Mutants of a Nanobody Against Zinc-Binding Protein

The target is Zinc-binding protein, and the binder is a nanobody. Residues are numbered sequentially along each chain.

Target sequence: MSTTEKPSGTPETALFVCFGGMSNVGTLTGLAGLEVMKQLGRQKACIFCLGGLPTQAPTVLKATEGAQHIITVDGCSINCARKLVEAAGFTPDRSLTLVTDCEIPKKSSFDFTEEDVQKVVRAILEALEEIEADKAAEAQTAP

Starting binder sequence: QVQLQESGGGLVQAGGSLRLSCAASGNTYSILATGWYRQAPGKEREFVAAISRSGYTRYADSVKGRFTISRDNAKNTVYLQMNSLKPEDTAVYYCASGLPDYWGQGTQVTVSS

Here is the predicted structure of the unmutated complex.
């Protein structure tokens, strides 16, 4: 029986955030993503280097291949993070777009409240929670 | 570290009901979903139902409409309400969490015809 040991530095969930701080919703992706990472610990969820995908950085590609789940978080409907993840050959388990999925209007960089941050944190956490429930159903049907 | 403890199993006639409980203790803040599984003698363990911390649920086809999973976040407890029980539901029922990394010790459910 394999020890089930995984590389200790490989986070379970890769979070890719657009963090396009030209707008409030882009700023929120980074702030909320960081808060999720702080709440769950980096082994459970970690923000990955989005720029490593189009630059094909070997460390980022390898880490992304090793992650069990991928979530993308984009501020606006351009969906840059989702598109970059998909262009690199990965399929997100969940994709969030804050203007639609959290109904946060696009405004300038810092035009948001702490309530907005917590709303996005909750959305990311709920996505992770659903992934875990789905994986529970899938994992136990395999030998 | 998380500990899970099942309770509520027993013997019941076909058509009857039981409610299982799964109480979690320890570092429960990282539990994002909890599931119920069952294993009958000589068979592989199979998925029954799961519930996320926010209430998103999944059910095996064989139990849909008869079983309901729920949770009480204040008590860190997940419940499995089992109605219209059949002899084929006879199994040891386990709760588990953490993809799953943590398992309870199991509770026997026996449905007599």
């Amino acid at each position: 029986m394999s020890t089930t040991e995984k590389p200790s530095g490989t986070p379970e969930t890769a979070l890719f955030v657009c963090f396009g701080g030209m707008s409030n919703v882009g700023t929120l992706t980074g702030l909320a993503g960081l808060e999720v990472m702080k709440q769950l610990g980096r082994q459970k969820a970690c923000i990955f280097c989005l720029g490593g995908l189009p630059t094909q950085a070997p460390t980022v590609l390898k880490a992304t291949e090793g992650a069990q789940h991928i979530i993308t978080v984009d501020g606006c409907s351009i969906n840059c993070a989702r598109k970059l993840v998909e262009a690199a050959g990965f399929t997100p388990d969940r994709s969030l777009t804050l203007v639609t999925d959290c109904e946060i209007p696009k405004k300038s960089s810092f035009d948001f409240t702490e309530e907005d941050v917590q709303k996005v944190v909750r959305a990311i956490l709920e996505a992770l929670e659903e992934i875990e429930a789905d994986k529970a159903a899938e994992a136990q049907t395999a030998p | 570290q998380v500990q899970l403890q099942e309770s509520g199993g027993g013997l019941v006639q076909a058509g009857g009901s039981l409610r299982l409980s799964c109480a979690a203790s320890g570092n429960t803040y990282s539990i994002l979903a909890t599931g119920w599984y069952r294993q009958a003698p000589g068979k592989e363990r199979e998925f029954v139902a799961a519930i996320s911390r926010s209430g998103y649920t999944r059910y095996a086809d064989s139990v849909k409409g008869r079983f309901t999973i729920s949770r009480d976040n204040a008590k860190n407890t997940v419940y499995l309400q089992m109605n219209s029980l059949k002899p084929e539901d006879t199994a040891v029922y386990y709760c588990a969490s953490g993809l799953p990394d943590y398992w309870g010790q199991g509770t026997q459910v026996t449905v007599s015809s």

The structures and the effects on binding reported below all come from a structure prediction model's assessment of the interface; none was measured in the laboratory.

1. R58Y in the binder: predicted to be a much poorer binder than the best design so far, which at this point was the starting design. R58 lies in the second binding loop (CDR2), where it formed a salt bridge with target D134 and packed against target A137. The model could not place the mutant reliably, so its new contacts are unknown. Tyrosine carries no positive charge to pair with D134, which probably accounts for at least part of the loss. R58 was kept.

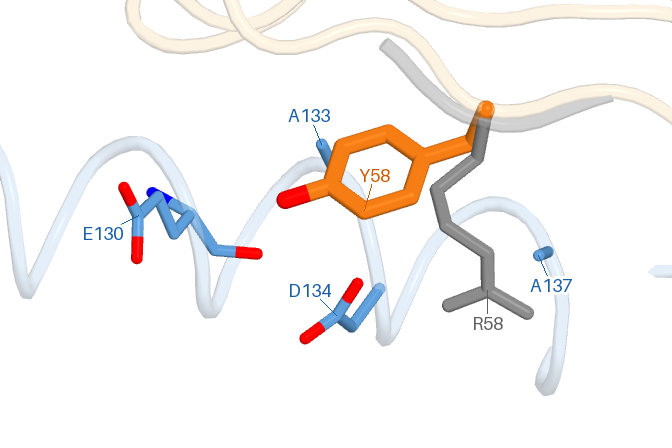
R58Y in the binder, modelled onto the earlier design's pose, with the old side chain gray, the new one orange and target residues E130, A133, D134 and A137 blue. Dashes in these pictures mark polar contacts in a single prediction; a bond that most other predictions lack is treated as absent in the text.

2. When L32I was introduced into the best design so far, predicted binding to the target declined sharply. L32, in the first binding loop (CDR1), packed against target K44, L128, E129 and E132. No dependable arrangement was predicted for the isoleucine mutant. The two side chains are equally greasy and nearly equal in size, so the contacts offer no clear reason for so large an effect. L32 was retained.

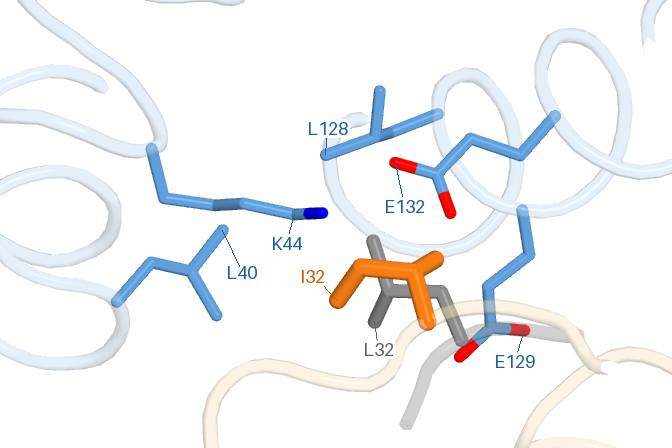
L32I in the binder, with target residues L40, K44, L128, E129 and E132.

3. The next substitution was S30I, also in CDR1, and its predicted consequence was a large improvement in binding. S30 had made only marginal contact with target K44. I30 packed against that lysine, and its backbone formed a hydrogen bond to it. Elsewhere, binder Y29 now packed against target L40, while L99 exchanged target K135 for Q68. The larger, greasier side chain probably helped by covering more of the target's surface. S30I was carried forward.

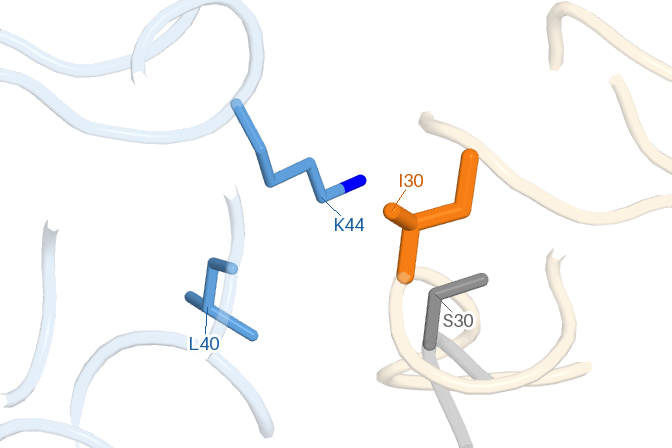
S30I in the binder, with target residues L40 and K44.

4. The paired substitutions S54G and P100Q rendered the binder more potent at binding the target, by prediction. In CDR2, S54 had bonded to target E129 through both backbone and side chain; G54 kept only the backbone bond. In the third binding loop (CDR3), position 100 exchanged a slight contact with target T141 for slight ones with K135, A136 and A139. Binder G98 gained a backbone-to-backbone hydrogen bond with target A136, and L99 packed against K135 again instead of Q68, while A50 lost its packing on A133. The new G98 bond may have contributed, but the pair does not show which substitution mattered. Both were carried forward.

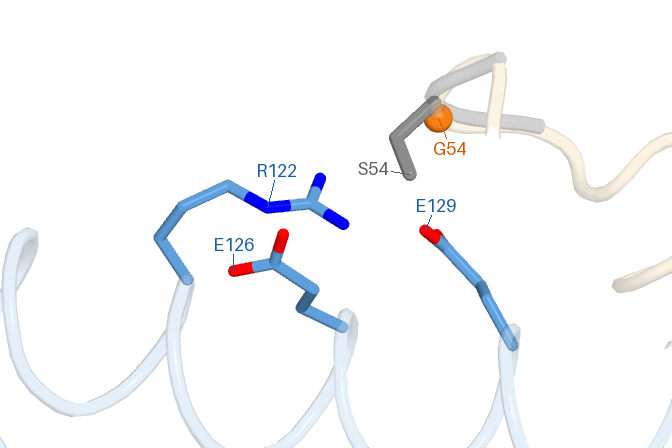
S54G in the binder, with target residues R122, E126 and E129.

5. R53D in the binder: predicted to be a poorer binder than the best design so far. R53, in CDR2, packed against target E129 and formed a salt bridge with it. D53 still packed there, but it set one negative charge beside another. Repulsion in place of attraction is the likely reason for the decline. R53 stayed.

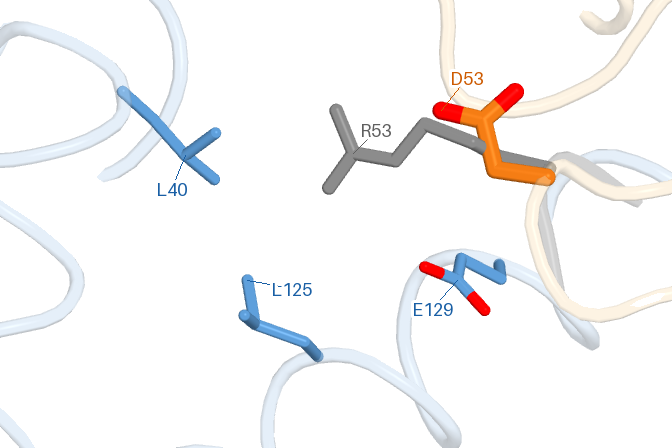
R53D in the binder, with target residues L40, L125 and E129.

6. When I30V and A50G were introduced together into the best design so far, predicted binding declined greatly. V30 kept both the packing against target K44 and the backbone hydrogen bond to it. In CDR2, A50 had only grazed target A133 and A136, and G50 had no lasting contact with the target. Binder Y56 also lost its packing against target D134. These modest changes do not explain the size of the drop, nor can it be assigned to either substitution. Both were dropped.

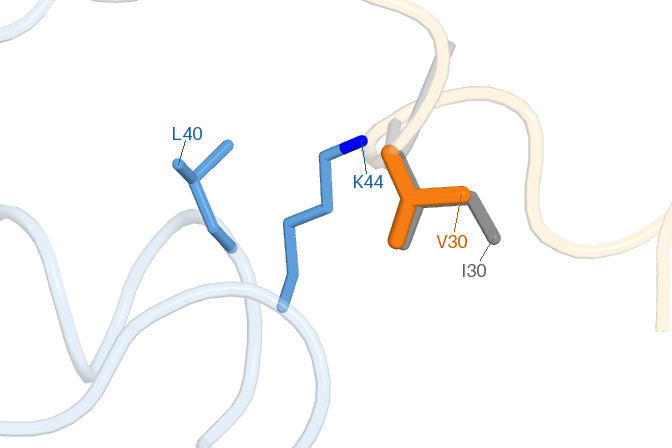
I30V in the binder, with target residues L40 and K44.

7. The single substitution G54T was predicted to worsen binding by a wide margin. T54 kept the backbone hydrogen bond to target E129 and added one from its side chain. Judged by contacts alone, this mutant should have gained, so they do not explain its poor standing. An extra hydrogen bond is evidently no guarantee of a better predicted binder. G54 was kept.

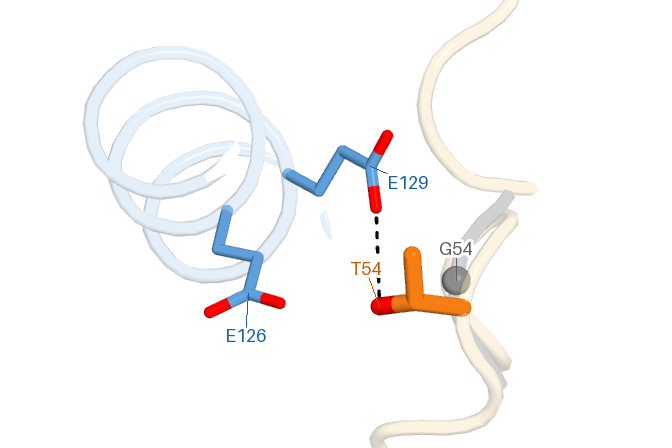
G54T in the binder, with target residues E126 and E129.

8. G98D was predicted to render the binder far less potent at binding the target. G98, in CDR3, made a backbone-to-backbone hydrogen bond with target A136. The model gave no trustworthy placement for D98, so the fate of that bond is unknown. Aspartate adds a bulkier, negatively charged side chain where glycine had none, and this spot probably tolerates it poorly. G98 remained.

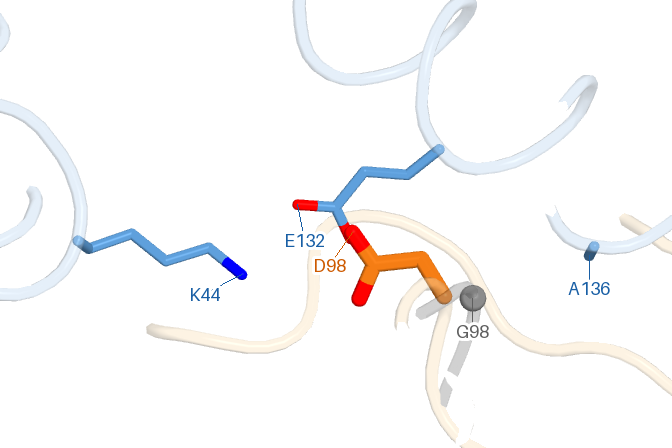
G98D in the binder, modelled onto the earlier design's pose, with target residues K44, E132 and A136.

9. G54W in the binder: predicted to be a much poorer binder than the best design so far. The glycine met target E129 through its backbone alone. Tryptophan, the largest side chain, replaced the smallest, and the predicted complex was no longer well defined. Sheer size is the likely difficulty. G54 was retained.

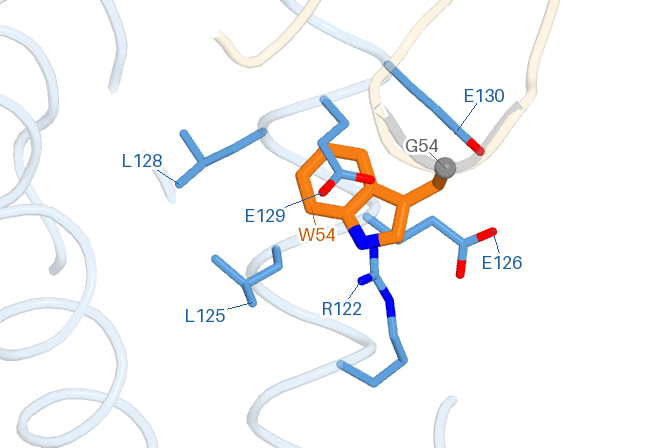
G54W in the binder, modelled onto the earlier design's pose, with target residues R122, L125, E126, L128, E129 and E130.

10. When R53Y and G54D were introduced side by side in CDR2, predicted binding to the target fell steeply. R53 had supplied the salt bridge to target E129, and G54 a backbone hydrogen bond to the same residue. Neither new side chain was placed with confidence. Together the substitutions remove a positive charge and add a negative one near an acidic residue, a plausible cause of the loss, though their separate effects are unknown. Neither was kept.

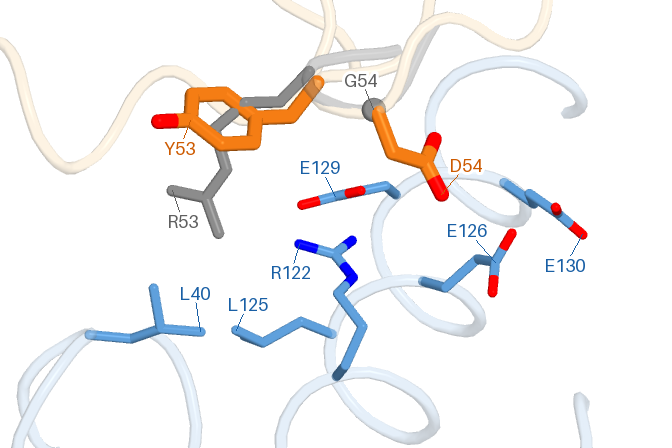
R53Y and G54D in the binder, modelled onto the earlier design's pose, with target residues L40, R122, L125, E126, E129 and E130.

11. G54S and Q100F were tried together, and binding was predicted to worsen greatly. S54 hydrogen-bonded to target E129 through backbone and side chain and packed against E126. F100 packed against target A139 and P143, where Q100 had made only light contact with K135, A136 and A139. Against these gains, binder G98 lost its backbone bond with A136, and L99 its packing on K135. Those losses may have outweighed the new contacts, but the two substitutions cannot be separated. Both were dropped.

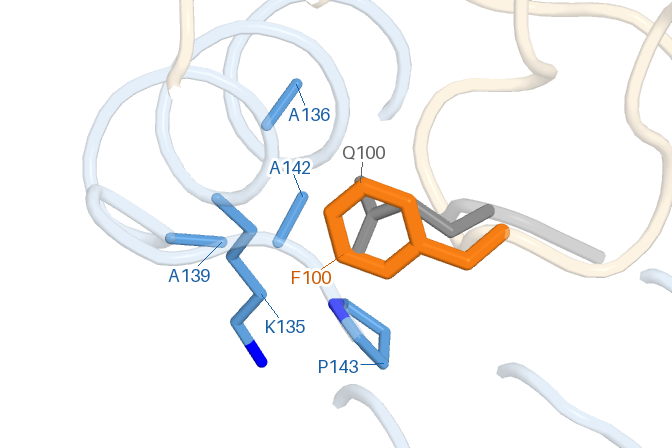
Q100F in the binder, with target residues K135, A136, A139, A142 and P143.

12. R53K and R58I together were predicted to render the binder less potent at binding the target. K53 still packed against target E129, but without the salt bridge. I58 packed against target A133, D134 and A137, but the salt bridge to D134 was gone. Extra packing probably did not repay the lost charge pairing, although the share due to each substitution is unresolved. Both arginines stayed.

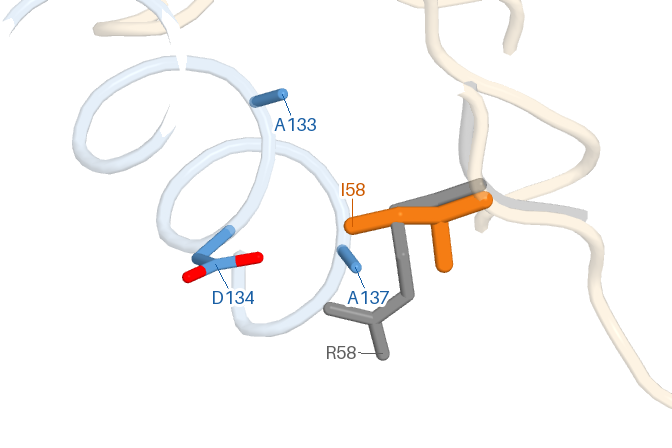
R58I in the binder, with target residues A133, D134 and A137.

13. L99N in the binder: predicted to be a better binder than the best design so far. L99, in CDR3, had packed against target E12, H69, E132 and K135. N99 touched fewer residues, packing only on E12 and E132, but it formed a hydrogen bond to E12. The backbones of binder L32 and A33 also gained hydrogen bonds to target E132. A polar side chain probably suits these charged surroundings better than a greasy one. L99N was carried forward.

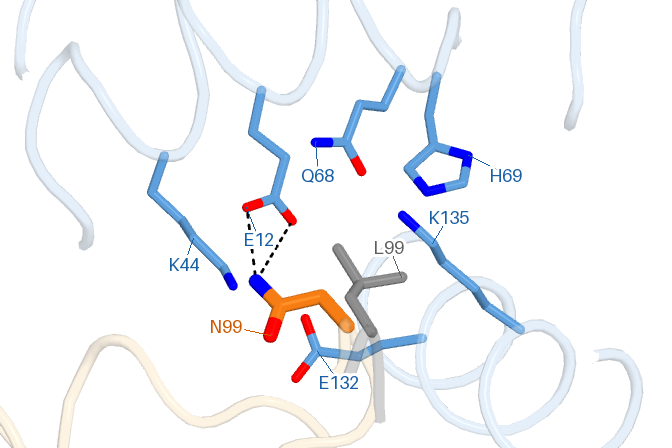
L99N in the binder, with target residues E12, K44, Q68, H69, E132 and K135.

14. When Y29Q and R53K were introduced into the best design so far, predicted binding held about steady. Y29 had packed against target L40, whereas Q29 only brushed Q39 and L40. K53 kept its packing on target E129 but not the salt bridge. Lysine preserves the positive charge, which may be why the change was tolerated, though one substitution could have masked the other. With no clear gain, neither was adopted.

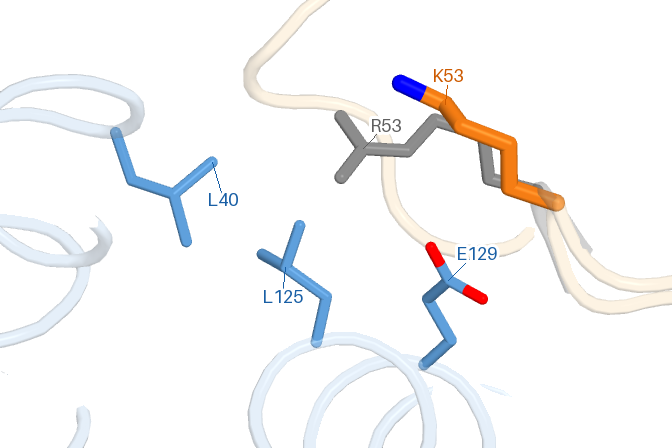
R53K in the binder, with target residues L40, L125 and E129.

15. S52L, in CDR2, was predicted to worsen binding severely. S52 packed against target E129. The leucine mutant could not be positioned reliably, so no replacement contacts can be described. A larger, greasy side chain is probably a poor match for this place beside an acidic residue. S52 was kept.

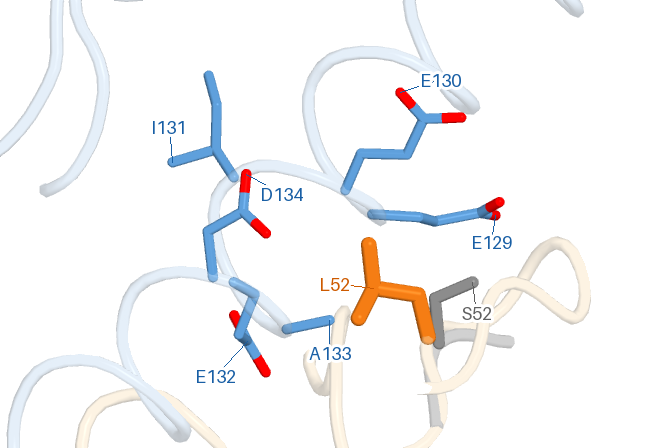
S52L in the binder, modelled onto the earlier design's pose, with target residues E129, E130, I131, E132, A133 and D134.

16. S52I was predicted to render the binder far less potent at binding the target. Again the small, polar serine beside target E129 gave way to a bulky hydrocarbon side chain, and again the model settled on no clear pose. The same mismatch of size and polarity is the likely reason. S52 remained.

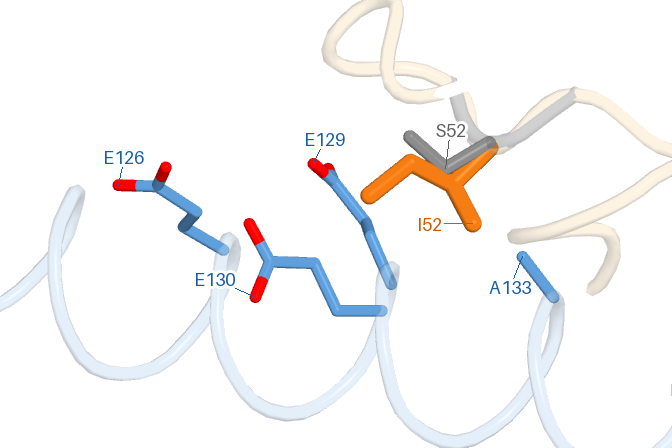
S52I in the binder, modelled onto the earlier design's pose, with target residues E126, E129, E130 and A133.

17. S52T and D101I in the binder: together predicted to make a poorer binder than the best design so far. T52 still packed against target E129. In CDR3, D101 had sat near target E12, a pairing of like charges, and I101 relieved it while making little contact. Q100 gained a hydrogen bond to the backbone of target K135. However, L32 lost its backbone bond to E132, A33 its packing on A133, and Y56 its packing on E130. These scattered losses may explain the decline, but not which substitution caused it. Neither was kept.

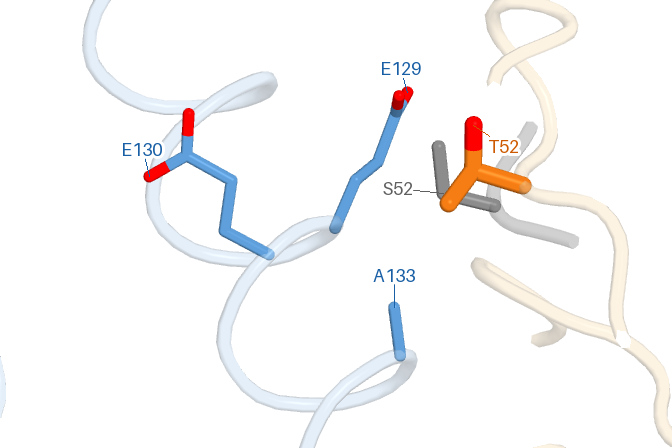
S52T in the binder, with target residues E129, E130 and A133.

18. When L32Y and R53Y were introduced together, predicted binding to the target declined sharply. L32 had packed against target L40, K44, L128, E129 and E132, with a backbone hydrogen bond to E132, and R53 held its salt bridge to E129. Neither tyrosine was confidently placed. Losing the positive charge at position 53 probably hurt, but the part played by L32Y cannot be isolated. Both were rejected.

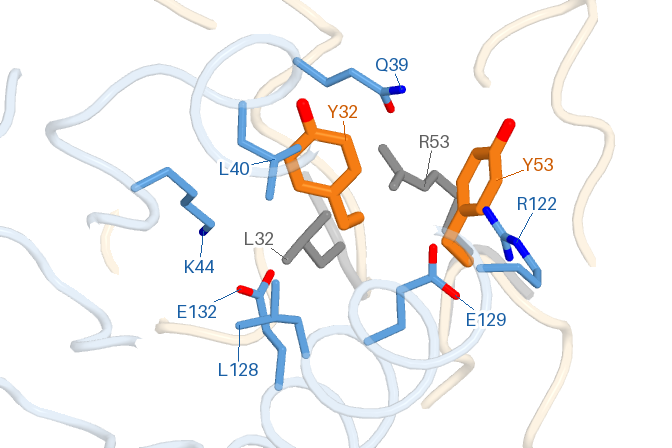
L32Y and R53Y in the binder, modelled onto the earlier design's pose, with target residues Q39, L40, K44, R122, L128, E129 and E132.

The overall best was therefore the mutant from trial 13, which carries S30I, S54G, L99N and P100Q. It was predicted to bind far better than the starting design.

Final binder sequence: QVQLQESGGGLVQAGGSLRLSCAASGNTYIILATGWYRQAPGKEREFVAAISRGGYTRYADSVKGRFTISRDNAKNTVYLQMNSLKPEDTAVYYCASGNQDYWGQGTQVTVSS

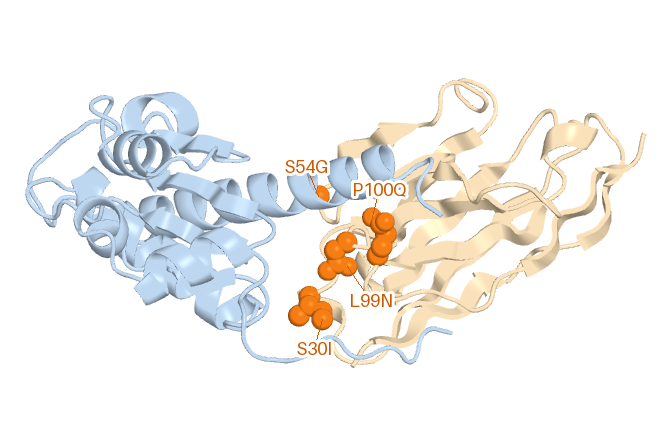
The whole final complex, with the target pale blue, the binder pale orange and the side chains that differ from the start shown as orange spheres.

What this target wants from a binder, as far as the predictions show, is a fit to a surface rich in acidic residues. They favor arginine at position 58, facing target D134, and a positive charge at position 53, facing E129. Lysine at 53 may serve, but was tested only in pairs; aspartate there was unfavorable.

In CDR1, the predictions favor leucine at 32 and isoleucine rather than serine at 30, against target K44. Valine at 30 remains unresolved, because it was tried only alongside A50G.

In CDR2, they favor a small residue at 52, with serine the safest choice, and glycine at 54. Threonine and tryptophan at 54 each fared much worse alone, and serine and aspartate did so in pairs, even where hydrogen bonds to E129 were kept or added.

In CDR3, they favor glycine at 98 and asparagine at 99, near target E12 and E132. The separate worth of Q100 is unknown, as is the effect of removing D101's negative charge.

Binder Y37, F47 and Y56 also contact the target in the final model, but no substitution tested them. The main things to avoid are negative charge at position 53, bulky greasy side chains at 52, any side chain at 54, and the assumption that more contacts always mean better predicted binding.